User: My target is a CYTH domain-containing protein from a Caldilineaceae bacterium: MASSAYEVEIRFRVDNEEAAYVLLPFLAESLRAPTTWSTDILGRQLYAAGELLRIGRVSTPDGVRLFLGAKGPDVGRFANIRQEWGEEITNGATDSAILARMGIAGDFASGQAVEEALAAAGHQPFMSFSGVDRLGFYAPLDLHTKISRCPKIVGDGVLVELELAADSVAAAQAAEAKLRAIAQEYGITERLFREEPPTLLFRHTFPAEA

The starting antibody Fv is: VH: QVQLQESGPGLVKPSETLSLTCTVSGFSVSDYNWHWVRQAPGKGLEWLGVIYTYGSTHYNTPFTSRLTISVDTSKNQFSLKLSSVTAADTAVYYCARDPYGYIDHWGQGTLVTVSS VL: EIVLTQSPDFQSVTPKEKVTITCRASQSIELELHWYQQKPDQSPKLLIKHAFVLVSGIPSRFSGSGSGTDFTLTINSLEAEDAATYYCQQDVSTELTFGQGTKLEIK

How does it sit?

Expert: All structures and binding outcomes here are computed predictions, not assay results. Antibody residues carry H: or L: for heavy or light chain, target residues have no prefix, and numbering is sequential along each chain.

The light chain covers the target's strands, with L:L31 against T36, S130 and G131, and L:H50 and L:F52 around S38. L:E32 and L:D91 form salt bridges with K152, and L:K49 with D40. H:Y100 lies along P125 to S128, while CDR-H1 and CDR-H2 meet the loop around F206.

User: With that as the template, what do H:N33Y, L:I29L and L:E30W do?

Expert: The variant ranks lower. In the template, H:N33 touches F206, L:I29 grazes P151, and L:E30 rests against R149 and P151. The new aromatics may be too bulky, but no reliable structure emerges to show this.

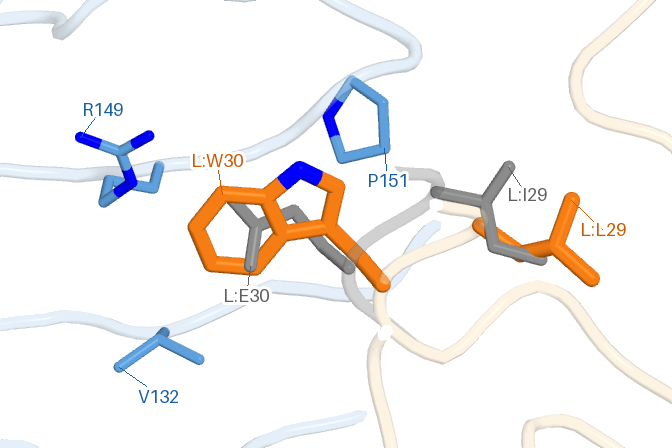
L:E30W and L:I29L near V132, R149 and P151, with old side chains gray, new ones orange and target residues blue. Dashes in these pictures mark polar contacts in a single prediction; the text counts only contacts that most of the models share.

User: What about H:Y52K, L:H50S and L:S56Q?

Expert: Together they are predicted to impair binding. They replace a ring against P207, a histidine hydrogen-bonded to S38, and a serine bonded to Q112. The new arrangement is uncertain, and no single swap can be blamed.

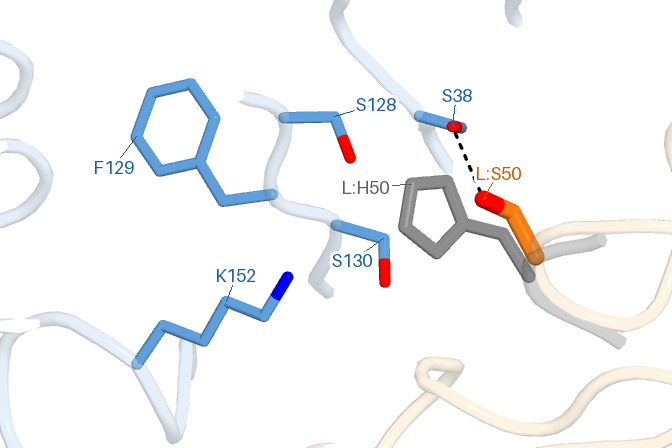
L:H50S beside S38, S128 and S130.

User: And L:E30Q with L:V92T?

Expert: This pair ranks lower too. Both original residues contact P151. Removing a charge near R149 or adding a hydroxyl beside proline could be unfavorable, though the new contacts are unresolved.

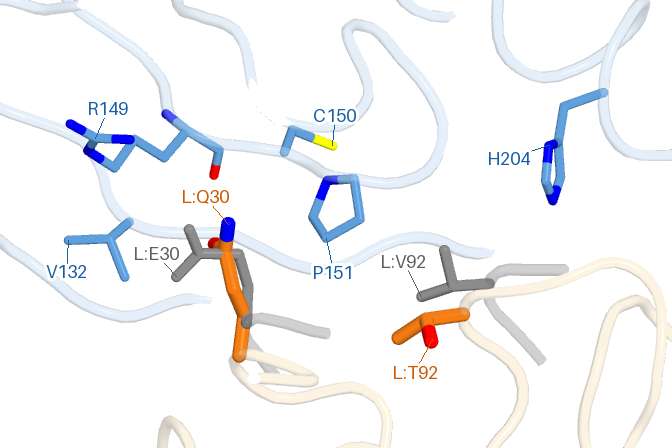
L:E30Q and L:V92T around R149 and P151.

User: How does L:D91E fare alone?

Expert: It is predicted to be harmful. Glutamate keeps the charge that pairs with K152 but reaches farther, so length probably matters, although the complex cannot be modelled confidently.

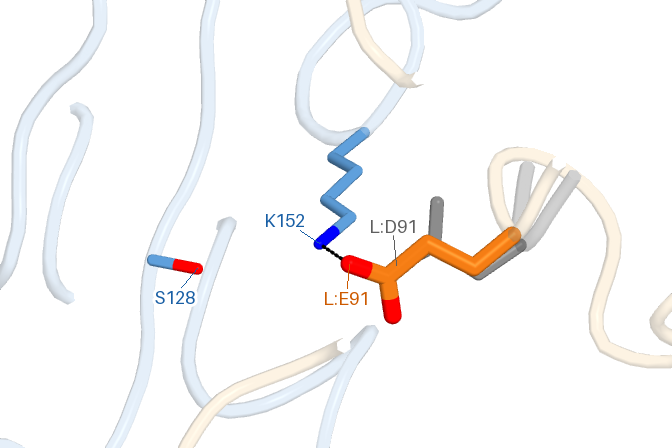
L:D91E with S128 and K152.

User: What does H:S56F do?

Expert: The design ranks below the template. Serine sits against E209, where a large nonpolar ring may fit poorly, but the ring's placement is uncertain.

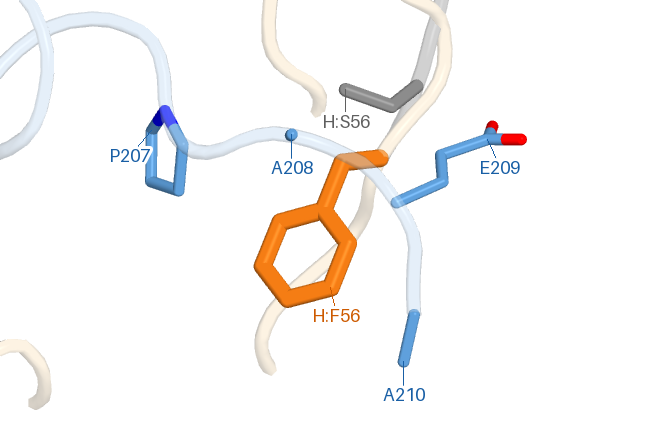
H:S56F alongside P207 to A210.

User: Suppose the round combines H:F27L, H:Y52M and L:E30D?

Expert: That combination is predicted to impair binding, so the start remains the template. H:F27 has no steady target contact, while the other swaps remove the ring on P207 and shorten the acid beside R149. Without a dependable model, the cause stays open.

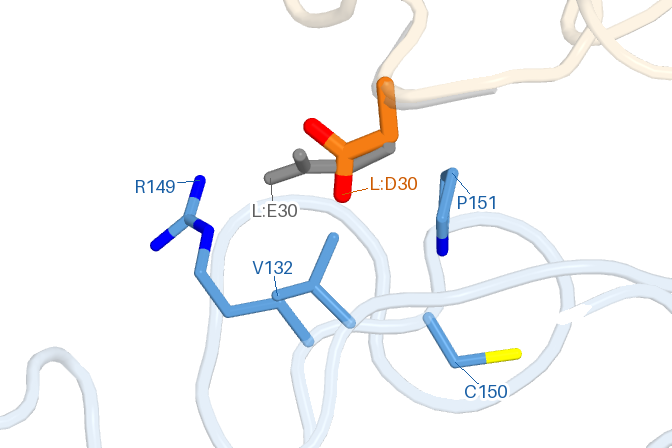
L:E30D near R149 and P151.

User: What happens with L:L31A?

Expert: The modelled interface improves greatly, and this becomes the template. Leucine's packing against T36, S130 and G131 gives way to a hydrogen bond from the alanine backbone to S130. L:E32 also gains a backbone bond to S130, and H:Y100 pairs backbone to backbone with S128, though it loses its K152 bond and H:Y54 leaves F202. The smaller side chain probably lets CDR-L1 settle closer to the strand.

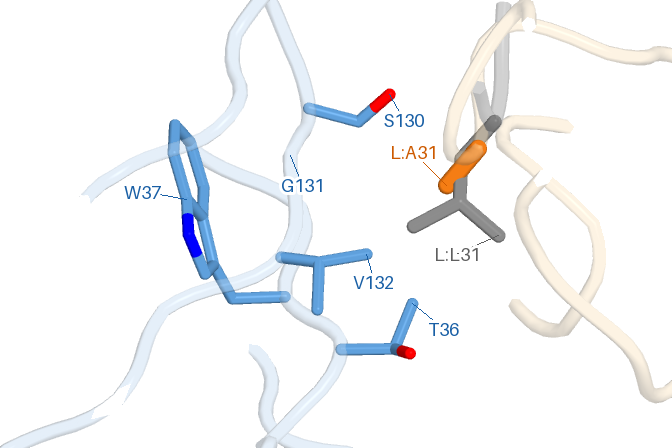
L:L31A beside T36, S130 and G131.

User: How about H:Y100H plus L:F52V?

Expert: They rank far lower. The template's tyrosine spans P125 to S128, and its phenylalanine covers T36 to S38, R57 to S59, and V64. Valine is unlikely to cover that much surface, but the swaps come together and yield no trustworthy structure.

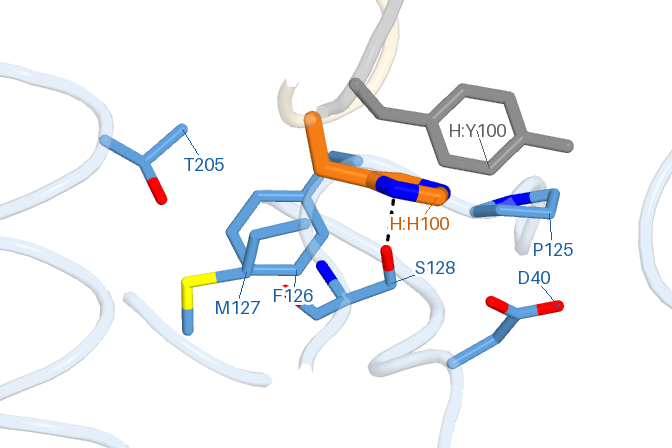
H:Y100H near P125 to S128.

User: And H:S56Y with L:H50Q?

Expert: These are predicted to be harmless, ranking about level, and the template stays. H:Y56 lies against P207, where serine only brushed A208. L:Q50 keeps the S38 hydrogen bond and adds one to S128, but stops packing against S128 and F129, while L:E32 loses a backbone bond to S130. Gains and losses may cancel.

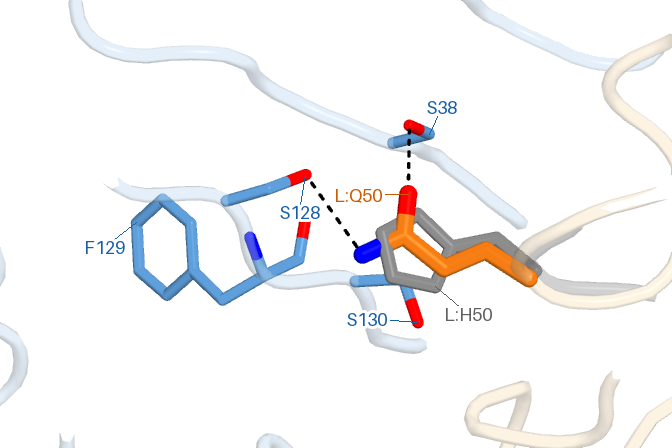
L:H50Q among S38, S128, F129 and S130.

User: What comes of H:Y102F and L:V55L?

Expert: The pair ranks higher, and both swaps enter the template. Either ring at H:102 only grazes S128, and neither residue at L:55 steadily touches the target, so the contacts do not explain the gain.

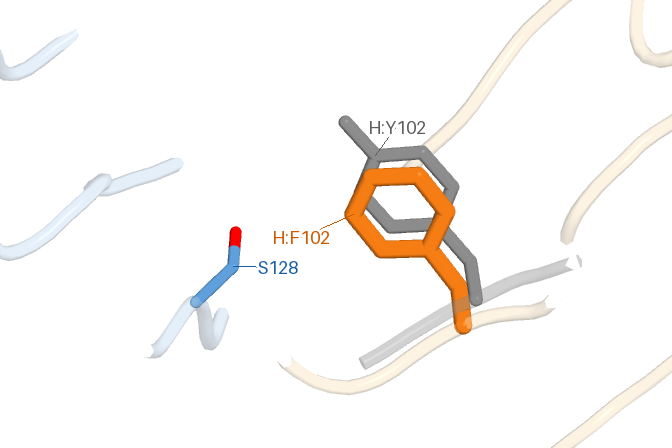
H:Y102F next to S128.

User: What about H:P99G, L:A31L and L:V53L?

Expert: The modelled interface deteriorates sharply. Leucine at L:31 touches T36, G131 and V132 but lacks alanine's backbone bond to S130. H:99 shifts its faint contact from F126 to S128, and L:L53 adds S38 while L:F52 loses R57 and V58. The earlier single swap makes L:31 the likeliest cause, though the others may contribute.

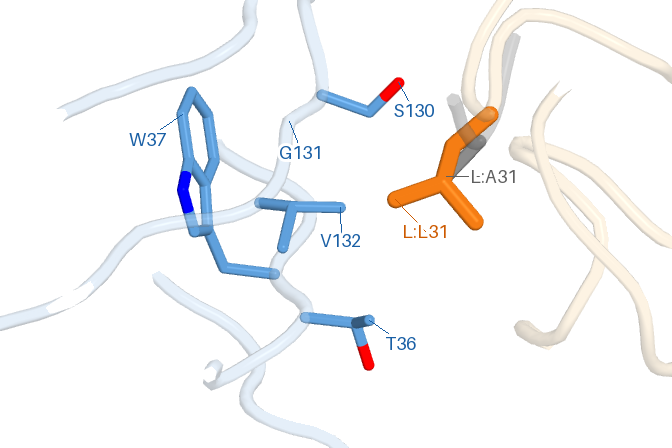
L:A31L by T36, S130 and V132.

User: How does L:V53D do?

Expert: It ranks lower. Aspartate keeps valine's contact with R57 and adds a salt bridge to it. That bridge may not repay the cost of stripping water from a carboxylate.

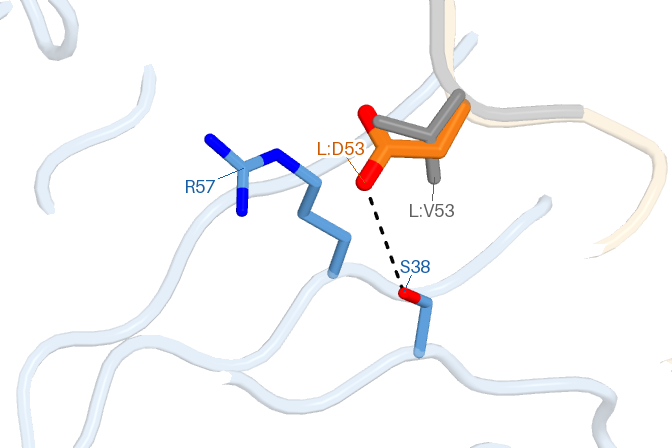
L:V53D with S38 and R57.

User: And L:E30D by itself?

Expert: This swap is predicted to be harmful. The R149 salt bridge and P151 contact survive, but packing against V132 disappears. Glutamate's extra methylene seems to give a more suitable reach.

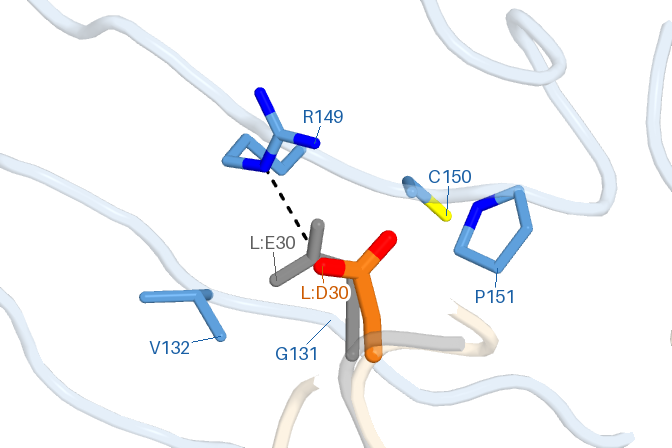
L:E30D beside V132, R149 and P151.

User: What if H:Y100N accompanies L:H50Y?

Expert: The design ranks far lower. Asparagine still bonds to S128 but gives up P125 and F126. L:Y50 trades the S38 hydrogen bond for bonds to S128 and K152. Elsewhere, L:F52 loses S38, H:Y52 loses P207 and H:N33 loses its bond to T205, suggesting that the pair disturbs the wider fit.

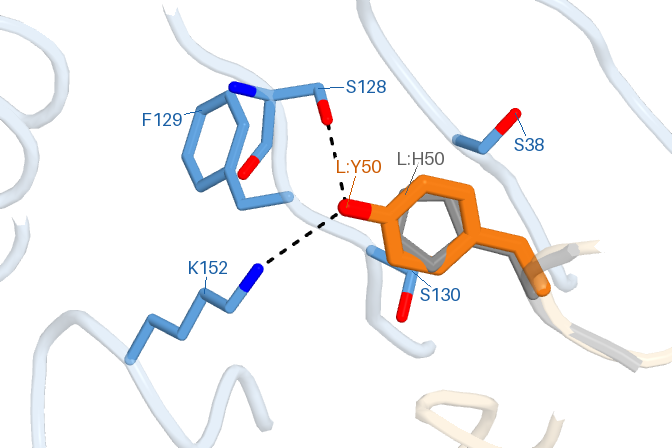
L:H50Y among S38, S128 and K152.

User: What do H:S56G and L:E30R give?

Expert: They are predicted to impair binding severely. The serine only skims P207 and A208, whereas the glutamate forms a salt bridge with R149. Repulsion between arginines is a plausible reason, but there is no reliable model to check.

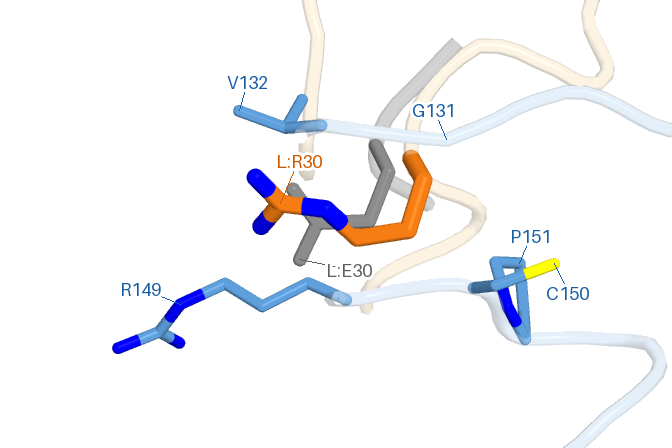
L:E30R near R149 and P151.

User: How about H:Y100G, H:F102P and L:E95Q?

Expert: The set is predicted to be helpful and joins the template. Glycine gives up tyrosine's packing but retains the backbone pairing with S128. H:102 still only grazes S128, and L:95 still lacks steady contact. Meanwhile, the H:D31 backbone bonds to R44, and H:Y54 gains F202 and F206. A reshaped CDR-H3 may seat the heavy chain better, but no swap can be credited alone.

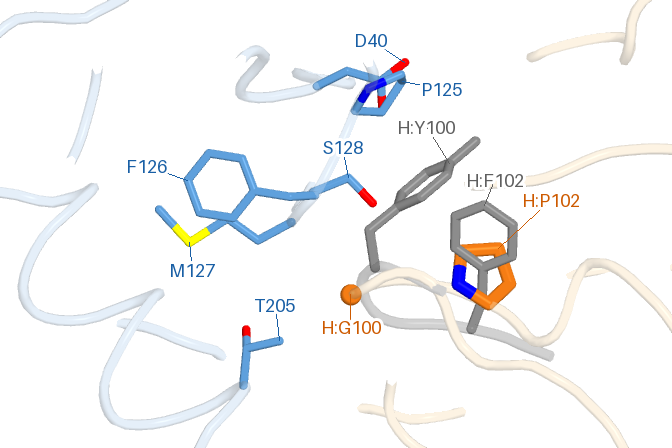
H:Y100G and H:F102P near P125 to S128.

User: Which design ranks highest overall?

Expert: That template, which ranks far above the start and has a confidently predicted interface. Relative to the start, it carries H:Y100G, H:Y102P, L:L31A, L:V55L and L:E95Q: VH: QVQLQESGPGLVKPSETLSLTCTVSGFSVSDYNWHWVRQAPGKGLEWLGVIYTYGSTHYNTPFTSRLTISVDTSKNQFSLKLSSVTAADTAVYYCARDPGGPIDHWGQGTLVTVSS VL: EIVLTQSPDFQSVTPKEKVTITCRASQSIEAELHWYQQKPDQSPKLLIKHAFVLLSGIPSRFSGSGSGTDFTLTINSLEAEDAATYYCQQDVSTQLTFGQGTKLEIK

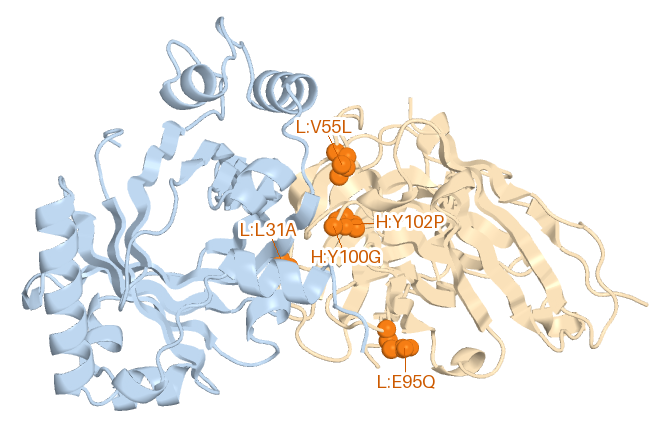
The final complex, with the target pale blue, the binder pale orange and side chains that differ from the start as orange spheres.

User: What does this target want from a binder?

Expert: The predictions favor backbone hydrogen bonds to the strand from S128 to S130, with the clearest support for a small alanine at L:31. H:100 bonds there too, and its ring is dispensable at least alongside H:P102 and L:Q95.

They also favor acids of suitable length: glutamate at L:30 for R149, and aspartate at L:91 for K152, which L:E32 also engages. The best model keeps aromatics at L:52 over the strands and at H:52 and H:54 against P207, F202 and F206. At L:50, histidine or possibly glutamine supplies a hydrogen bond to S38.

Single swaps argue against leucine at L:31, aspartate at L:30 or L:53, glutamate at L:91 and phenylalanine at H:56. Combined swaps suggest, less certainly, avoiding a positive charge at L:30 or a small side chain at L:52.